The surface this binder covers on probable N-acetyltransferase 14 combines the exposed edge of a strand with the flanks of neighbouring helices. The binder is a miniprotein of 79 residues.

Target sequence: MIIRLATFNDIPQILTLVSNVIPTMKAAGNFQWNDDYPNKEVFTKDIDLNQLWVAEIDRAVAGVAAITTDQDAEYAQAGLDITETAIVTHRLAVNINYQGRGVAAALLIQAEQEAIRRGINTLRIDTNIANQATQKLFPKLGYVLAGEISLDLRPGLRFLCYEKRINHN

Starting binder sequence: EESVVFEQTAPPTLPMLLLIAKTIVRYYRGDSPDGDREADYRQEDNAVIAVFERDGHEYEVTVSGDDDGRIFYERVRLD

Structure prediction before any mutation:
Amino acid sequence: MIIRLATFNDIPQILTLVSNVIPTMKAAGNFQWNDDYPNKEVFTKDIDLNQLWVAEIDRAVAGVAAITTDQDAEYAQAGLDITETAIVTHRLAVNINYQGRGVAAALLIQAEQEAIRRGINTLRIDTNIANQATQKLFPKLGYVLAGEISLDLRPGLRFLCYEKRINHN
Amino acid sequence: EESVVFEQTAPPTLPMLLLIAKTIVRYYRGDSPDGDREADYRQEDNAVIAVFERDGHEYEVTVSGDDDGRIFYERVRLD
């Protein structure tokens, strides 16, 4: 498995990955994604900012994540200091054919390396309350549940916000 | 048994490799409060090696860097 920055050539496989996971998310009661989000323009912007990462297995895009410093103001609902610079992982998804391979974990380990490289001590992520897999994964990577939030762009949905603090010394 | 390459990373330091190794060990070991010993860490040239126990088996994780700034990790079962 190779963890690398995405290129524009990856966009077709990323869009296919997303389209294939949306039905599974909806079946689990998670309606945060649809045909309008995340879309090609979102992923193009992520690539332009050098913040979109892919997991590659056998020349296939097995997973994607945006590793950013773009923090939602709603994280304050979980008691988090949103004025603190943090690495925030967005748009984490695993190809349905590559489940159980450690893909999401490897992408989140890349987020930790981005934090270390930039001298940032704090990592944050949110997940839909219906997502059982991420709620098991995040504690295994050292994330701690901070609280439940709502997002203004996702009315009627509930999310769990997680934080990991690291020490560079 | 398992290997990952992290491309386009910063040049690694031993503190960085140690932090990554601790995350990987936590990920694979999980919550094993009873019977399993704590992970042992050692540092070598551009590498951190961790040995830990999970479900009665011993594992070794090696996290290493190269001159191009790539980071590698490998997990193997010892027994």
């Amino acid at each position: 498995m190779i963890i690398r920055l995405a290129t524009f050539n990856d966009i077709p496989q990323i869009l296919t990955l997303v389209s294939n996971v949306i039905p599974t998310m909806k079946a689990a009661g998670n309606f945060q994604w649809n045909d309008d989000y995340p879309n090609k323009e979102v992923f193009t912007k992520d690539i332009d900012l050098n913040q979109l990462w892919v997991a590659e297995i056998d020349r296939a895009v097995a997973g994607v994540a945006a590793i950013t410093t773009d923090q939602d103001a709603e994280y304050a609902q979980a008691g988090l200091d949103i004025t603190e610079t943090a690495i925030v992982t967005h748009r984490l998804a695993v190809n349905i054919n590559y489940q159980g391979r450690g893909v999401a974990a490897a992408l989140l380990i890349q987020a930790e390396q981005e934090a270390i490289r930039r001298g940032i001590n704090t990592l944050r992520i949110d997940t839909n309350i219906a997502n059982q897999a991420t709620q098991k994964l995040f504690p295994k990577l050292g994330y701690v549940l901070a609280g439940e939030i709502s997002l203004d762009l996702r009315p009627g949905l509930r999310f769990l916000c997680y934080e990991k603090r690291i020490n560079h010394n | 048994e398992e290997s990952v390459v992290f491309e386009q990373t910063a040049p690694p330091t031993l503190p960085m490799l140690l932090l990554i190794a601790k995350t990987i060990v936590r990920y694979y070991r999980g919550d094993s409060p009873d019977g399993d010993r704590e992970a042992d860490y050692r540092q070598e040239d551009n590498a951190v090696i961790a040995v830990f126990e999970r479900d009665g088996h011993e594992y070794e994780v090696t996290v290493s860097g190269d001159d191009d700034g790539r980071i590698f990790y490998e997990r193997v079962r010892l027994d």

The binder's first strand pairs backbone to backbone with target Met1 and Ile3, placing binder Phe6 between the target's strand and a helix. The binder's first helix lies across target Glu112, Gln113 and Ile116 and reaches Lys140 and Leu141.

All structures and binding effects here are computed, not measured. Each variant makes edits to the template, meaning the best binder so far, and replaces it only if predicted to be better.

## Positions 3, 4 and 23

Does changing serine 3 to threonine, valine 4 to isoleucine and threonine 23 to leucine help, hurt or do neither? It is predicted to hurt. Both strand positions keep their contact with target Met1. Binder Thr23 hydrogen-bonds to target Glu112 and Lys164, whereas leucine adds packing against Ile109 but has no hydroxyl for those bonds. Their loss is a plausible cause, though the edits are not separated.

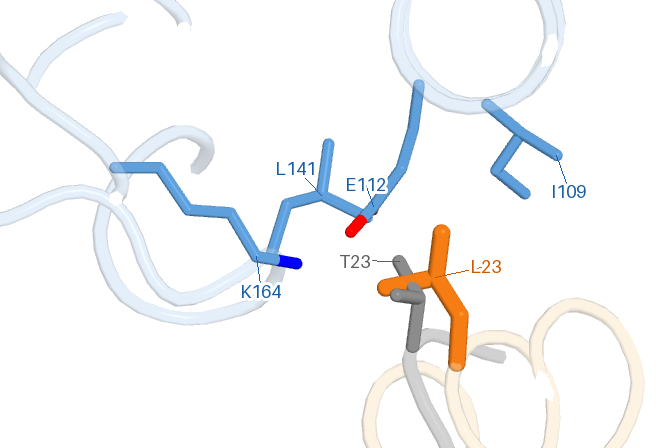
Threonine 23 to leucine, with the old side chain gray, the new one orange, and target Ile109, Glu112, Leu141 and Lys164 blue. Throughout, dashed lines are the polar contacts of just the one model drawn; the text goes by what most predictions agree on, which may be fewer bonds.

## Positions 5 and 26

Is valine 5 to phenylalanine, with arginine 26 to isoleucine, harmful or helpful to the complex? Very harmful, by prediction. In the template, Val5 pairs with the target's strand, while Arg26 bonds to the backbone of target Pro139 and rests against Lys140 and Gly142. The variant cannot be placed reliably, so either edit could be responsible.

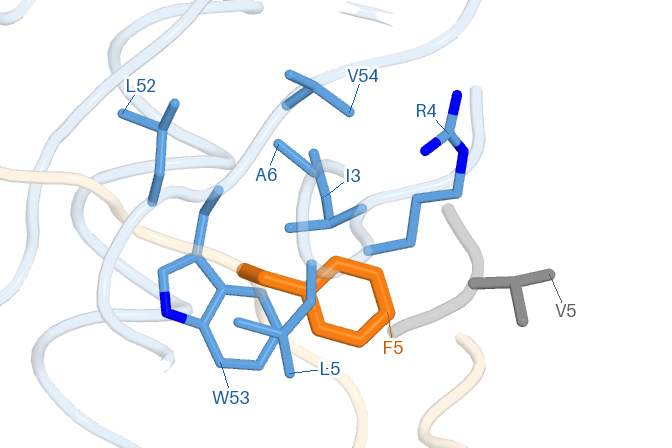
Valine 5 to phenylalanine, overlaid on the template's pose near target Ile3, Arg4, Leu5 and Trp53.

## Positions 6 and 19

Are phenylalanine 6 to isoleucine and leucine 19 to isoleucine deleterious together? Yes, predicted binding weakens. The Phe6 ring touches target Ile3, Ala106, Ile109, Gln110 and Gln113, but isoleucine reaches only Ile3 and Gln113. Position 19 keeps target Ile116 and adds His168, so poorer filling at position 6 seems the likelier cause.

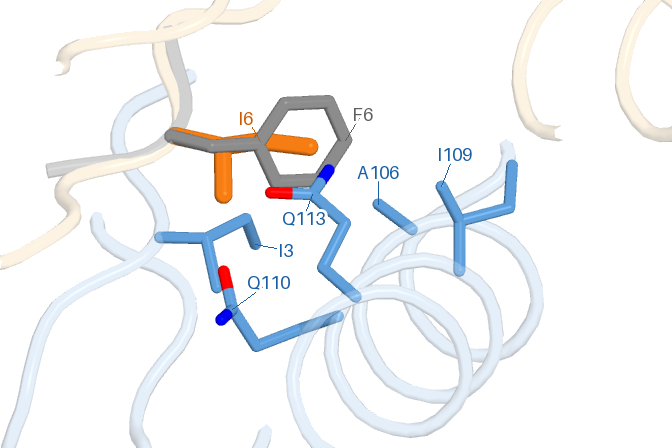
Phenylalanine 6 to isoleucine, with target Ile3, Ala106, Ile109, Gln110 and Gln113.

## Positions 7 and 23

Do glutamate 7 to arginine and threonine 23 to asparagine affect binding? They seem to: modelled binding weakens greatly, with no dependable pose. Binder Glu7 lies against target Ile2 and Arg4, where another arginine might be repelled. Asparagine might also miss threonine's bonds to target Glu112 and Lys164. Both explanations remain guesses.

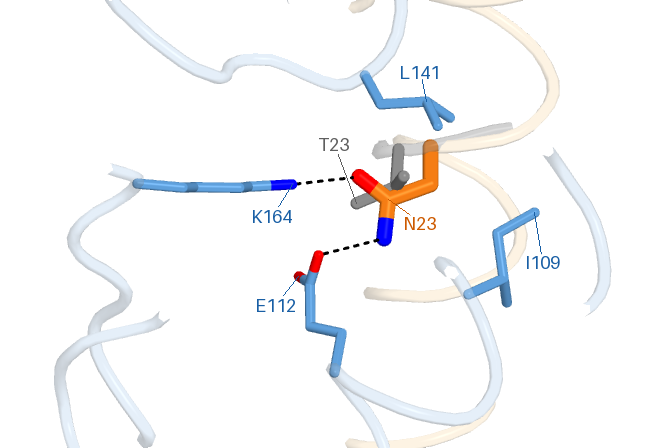
Threonine 23 to asparagine, with target Ile109, Glu112, Leu141 and Lys164.

## Positions 26 and 43

How would you rate arginine 26 to glutamate with glutamine 43 to lysine? The pair hurts badly in the prediction, leaving the binder's placement uncertain. Binder Gln43 has no stable contact with the target, so suspicion falls on position 26. Glutamate is shorter than arginine and cannot donate its hydrogen bond to the backbone of target Pro139.

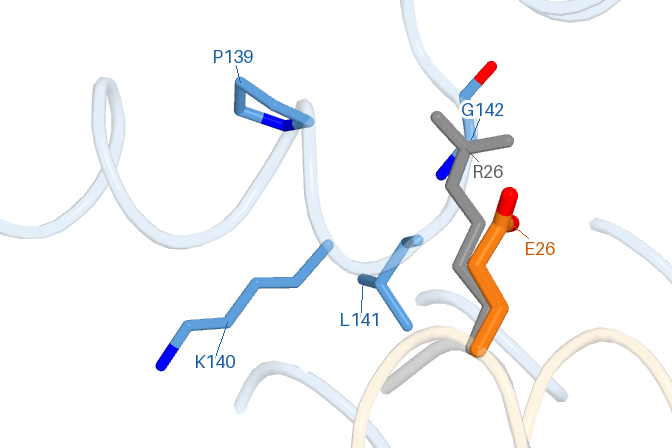
Arginine 26 to glutamate, overlaid on the template's pose beside target Pro139, Lys140, Leu141 and Gly142.

## Positions 2, 6 and 10

Is it harmful or helpful to change glutamate 2 to glutamine, phenylalanine 6 to tyrosine and alanine 10 to serine? Harmful, as modelled. Tyr6 holds none of phenylalanine's contacts steadily, and Ser10 loses alanine's contact with target Arg117. Position 2 now grazes target Thr69 instead of Arg101, suggesting that the binder has shifted. Tyrosine's hydroxyl may fit poorly in the largely nonpolar site.

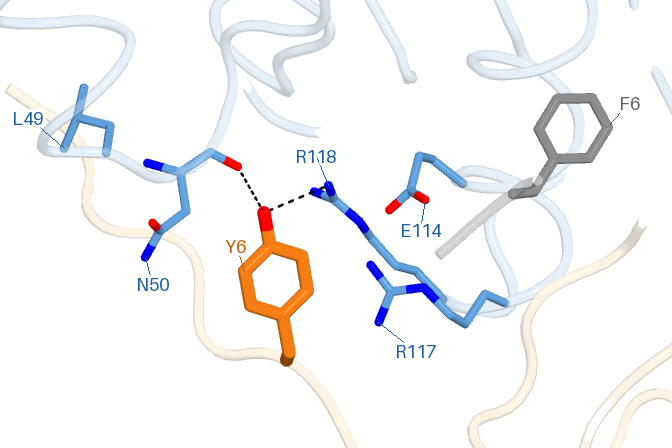
Phenylalanine 6 to tyrosine, with the template overlaid on the new pose near target Leu49, Asn50, Glu114 and Arg117.

## Positions 5, 6 and 26

Is the combination of valine 5 to isoleucine, phenylalanine 6 to leucine and arginine 26 to glutamate deleterious? Yes, severely so in the prediction, and no trustworthy pose emerges. The variant removes both the ring beside target Ile3 and the arginine beside target Lys140, so it says little about isoleucine at position 5.

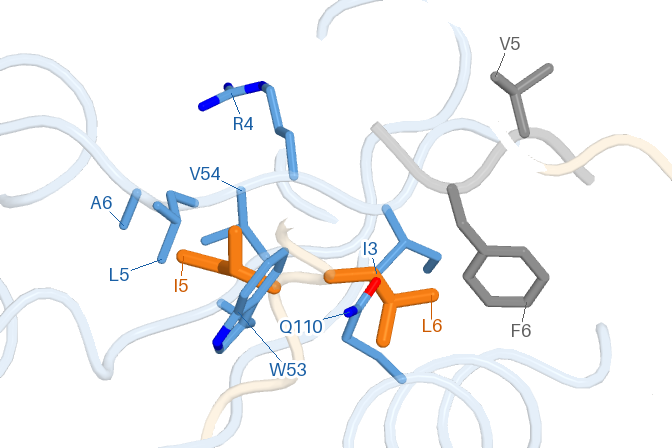
Phenylalanine 6 to leucine and valine 5 to isoleucine, overlaid on the template's pose near target Ile3, Arg4, Trp53 and Gln110.

## Position 19

Does leucine 19 to asparagine affect how the binder holds the target? It seems to: predicted binding improves, and this variant becomes the template. Like leucine, asparagine rests against target Ile116, but its amide also hydrogen-bonds to Glu112, which probably explains the gain. Other contacts adjust too: binder Gln8 gains a bond to target Gln110, while binder Phe6 leaves target Gln113.

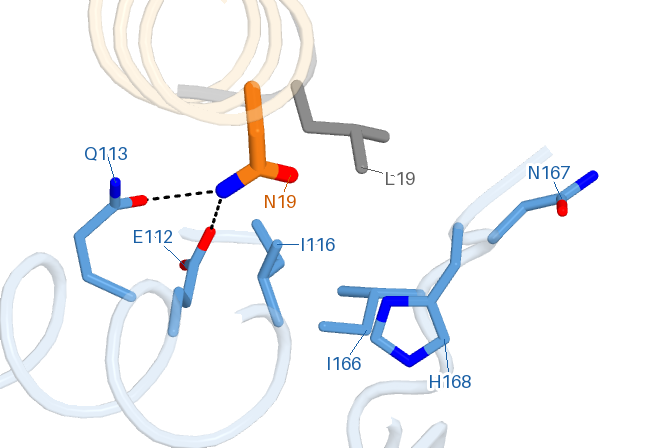
Leucine 19 to asparagine, with target Glu112, Gln113, Ile116 and His168.

## Positions 23 and 26

Does threonine 23 to phenylalanine, with arginine 26 to glutamate, help or hurt? It is predicted to hurt greatly, and the binder finds no reliable placement. A bulky ring cannot reproduce threonine's bonds to target Glu112 and Lys164. However, replacing the arginine beside target Lys140 and Gly142 has accompanied large losses already, so the ring's share is unknown.

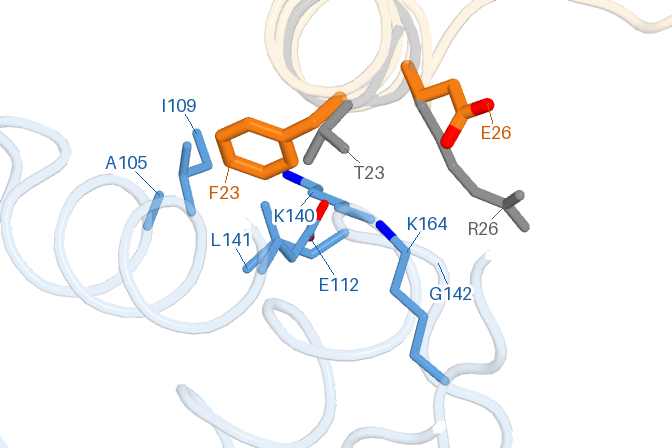
Threonine 23 to phenylalanine and arginine 26 to glutamate, overlaid on the template's pose near target Glu112, Lys140 and Lys164.

## Positions 5 and 15

Are valine 5 to threonine and proline 15 to glutamate harmful or helpful? Helpful, by prediction, and both edits enter the template. Position 5 keeps its backbone bonds to target Met1 and Ile3. Where Pro15 makes no lasting contact, Glu15 reaches target Ile116 and His168, making it the likelier contributor. Binder Thr9 also settles against target Leu5 and Trp53.

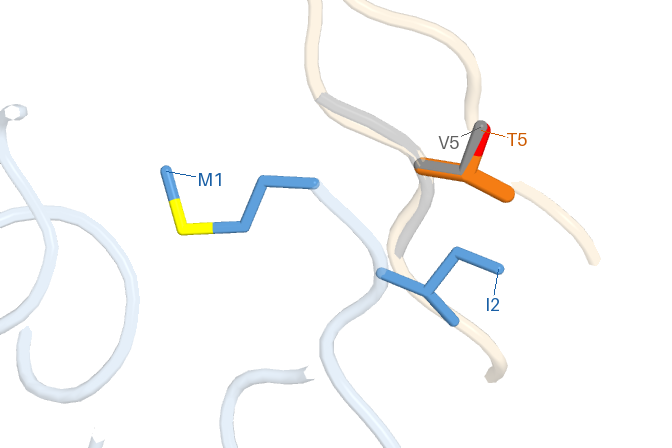
Valine 5 to threonine, with target Met1 and Ile2.

## Position 8

Is glutamine 8 to leucine deleterious to binding? Yes, the computed complex is worse. Leucine still touches target Gln113 but cannot make glutamine's hydrogen bond to Gln110, and neighbouring binder Thr9 loses target Leu5 and Trp53. A polar tip appears to suit this glutamine-lined patch better than a hydrocarbon does.

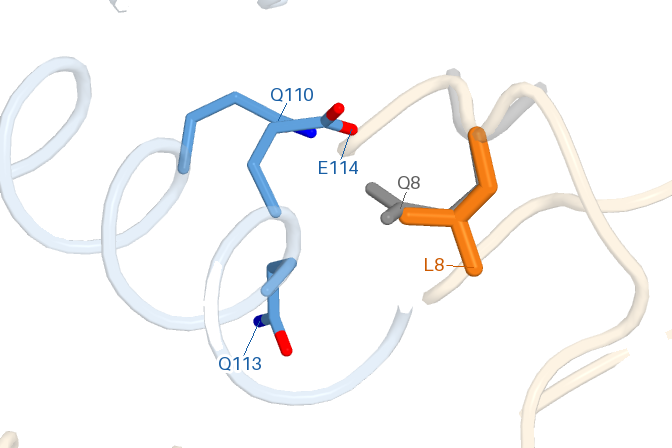
Glutamine 8 to leucine, with target Gln110, Gln113 and Glu114.

## Position 9

Does threonine 9 to phenylalanine make a difference? It seems to: predicted binding weakens sharply, and the pose becomes uncertain. Binder Thr9 sits against target Leu5 and Trp53 and hydrogen-bonds to Arg117. Those nonpolar neighbours might seem to invite a ring, but phenylalanine gives up the hydroxyl and may be too large for the space.

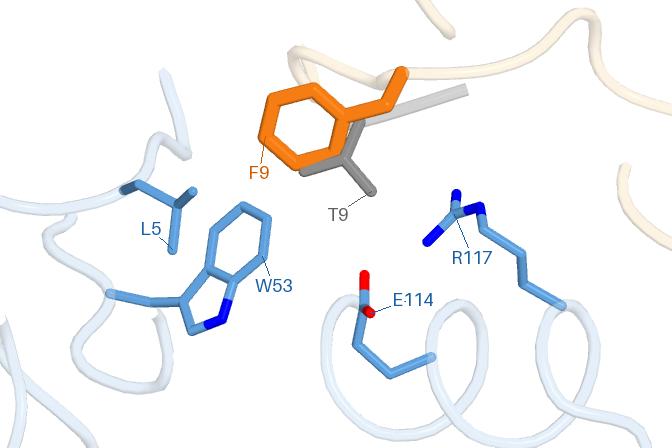
Threonine 9 to phenylalanine, with target Leu5, Trp53, Glu114 and Arg117.

## Positions 6 and 19 revisited

How would you rate phenylalanine 6 to histidine with asparagine 19 to serine? They hurt considerably, as modelled. The more polar histidine loses phenylalanine's hold on target Ile3, Ala106 and Ile109. The shorter serine only brushes target Glu112 and Ile116, without asparagine's hydrogen bond. Both losses may contribute.

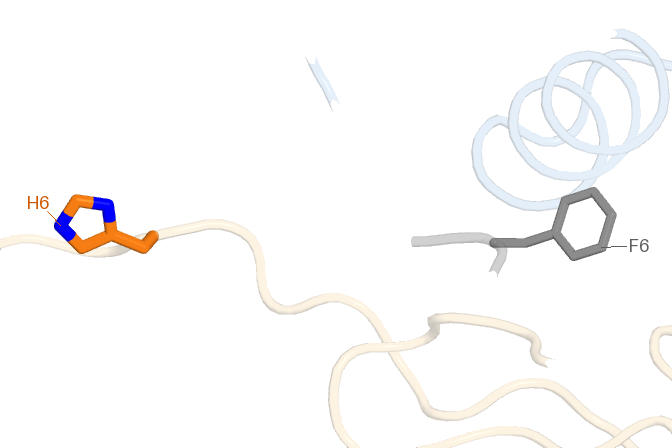
Phenylalanine 6 to histidine, with the template overlaid on the new pose and no target residue near enough to draw.

## Positions 8 and 20

Is glutamine 8 to phenylalanine, with isoleucine 20 to valine, harmful or helpful? Strongly harmful, in the prediction. Valine keeps isoleucine's contacts with target Ile109 and Gln113. Phe8 lies against target Gln113 and Arg117 but forfeits the bond to Gln110, while binder Thr9 loses target Leu5, Trp53 and Arg117. The ring probably unsettles this loop.

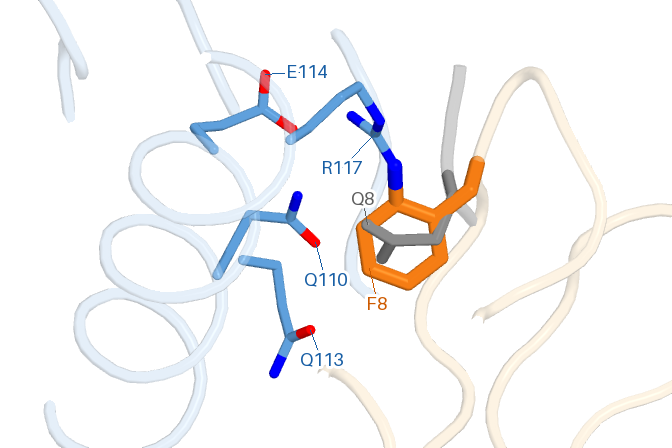
Glutamine 8 to phenylalanine, with target Gln110, Gln113, Glu114 and Arg117.

## Positions 6 and 16

Are phenylalanine 6 to glutamate and methionine 16 to tyrosine deleterious? Yes, predicted binding is far worse, with no credible pose. Glutamate would put a charge among target Ile3, Ala106 and Ile109, which is likely to be costly. Tyrosine might also crowd the place methionine occupies against target Gln113 and Ile116.

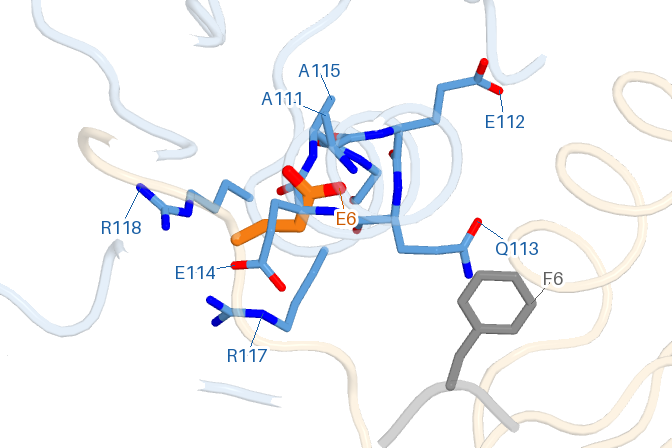
Phenylalanine 6 to glutamate, overlaid on the template's pose, with target Ala111 through Arg118.

## Positions 4, 5 and 7

Do valine 4 to isoleucine, threonine 5 to valine and glutamate 7 to valine affect binding? They seem to: computed binding improves, and all three join the template. Position 4 still touches target Met1, and positions 5 and 7 keep their backbone pairing. Val7 retains target Arg4 but not Ile2. Elsewhere, binder Ile24 gains target Ile109, while binder Thr9 loses target Leu5 and Trp53.

These contacts do not clearly explain the gain. Valine favors strands more than glutamate does, so it may steady the paired edge.

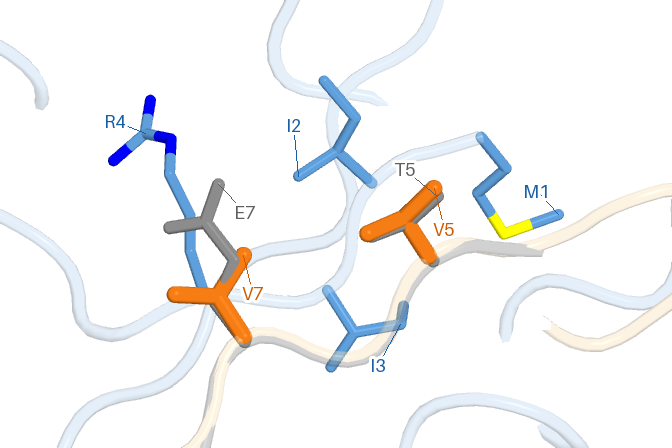
Glutamate 7 to valine and threonine 5 to valine, with target Met1, Ile2, Ile3 and Arg4.

## Positions 5, 22 and 58

Do valine 5 to threonine, lysine 22 to arginine and glutamate 58 to arginine help, hurt or do neither? They are predicted to be about neutral, so the template stays. Position 5 keeps its backbone bonds, and positions 22 and 58 make no persistent target contact before or after. Binder Asn19 loses a bond to target Gln113 at no evident cost.

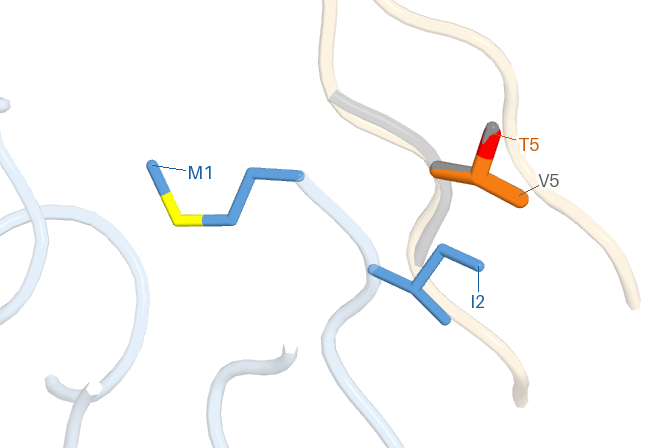
Valine 5 to threonine, beside target Met1 and Ile2.

## Positions 5 and 36

Is valine 5 to threonine, with aspartate 36 to asparagine, harmful or helpful? Neither: modelled binding is roughly unchanged, and the template is kept. Neither residue at position 36 engages the target steadily. Position 5 bonds to target Met1 and Ile3 through its backbone, which these similarly shaped residues appear to present equally well.

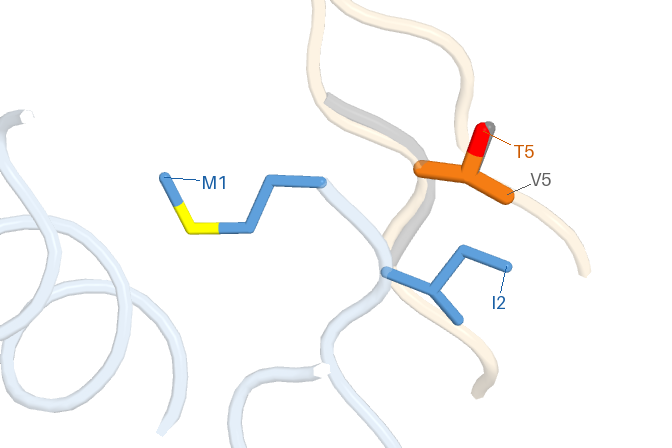
Valine 5 to threonine, shown with target Met1 and Ile2.

## What this target wants

The best design carries valine 4 to isoleucine, glutamate 7 to valine, proline 15 to glutamate and leucine 19 to asparagine. It is predicted to bind far better than the starting design, with a confidently modelled interface.

Its sequence: EESIVFVQTAPPTLEMLLNIAKTIVRYYRGDSPDGDREADYRQEDNAVIAVFERDGHEYEVTVSGDDDGRIFYERVRLD

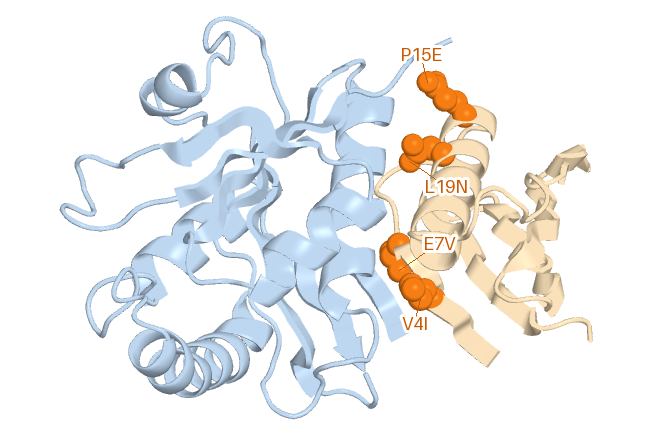
The whole final complex, with the target pale blue, the binder pale orange and side chains that differ from the start as orange spheres.

The predictions favor a binder strand paired with target Met1 and Ile3, with branched side chains: isoleucine at 4, valine or threonine at 5, and valine at 7. They favor phenylalanine at 6, against target Ile3, Ala106 and Ile109. Every variant replacing it fares worse, although each carries other edits. In the following loop, they favor polar Gln8, bonded to target Gln110, and small Thr9.

Along the binder's helix, the predictions favor nonpolar packing from Met16, Ile20, Ile24 and Tyr27, bordered by polar side chains. Glu15 meets target His168, Asn19 bonds to target Glu112 and Gln113, Thr23 bonds to target Glu112 and Lys164, and Arg26 lies against target Lys140 and Gly142. Among these helix residues, only Asn19 has its benefit isolated by a single edit.

The predictions argue against leucine at 8 and phenylalanine at 9 and, on evidence from combined edits, against a ring at 8 or replacing Phe6, Thr23 or Arg26. Where a binder side chain hydrogen-bonds to this target, they favor keeping that bond over adding hydrophobic bulk.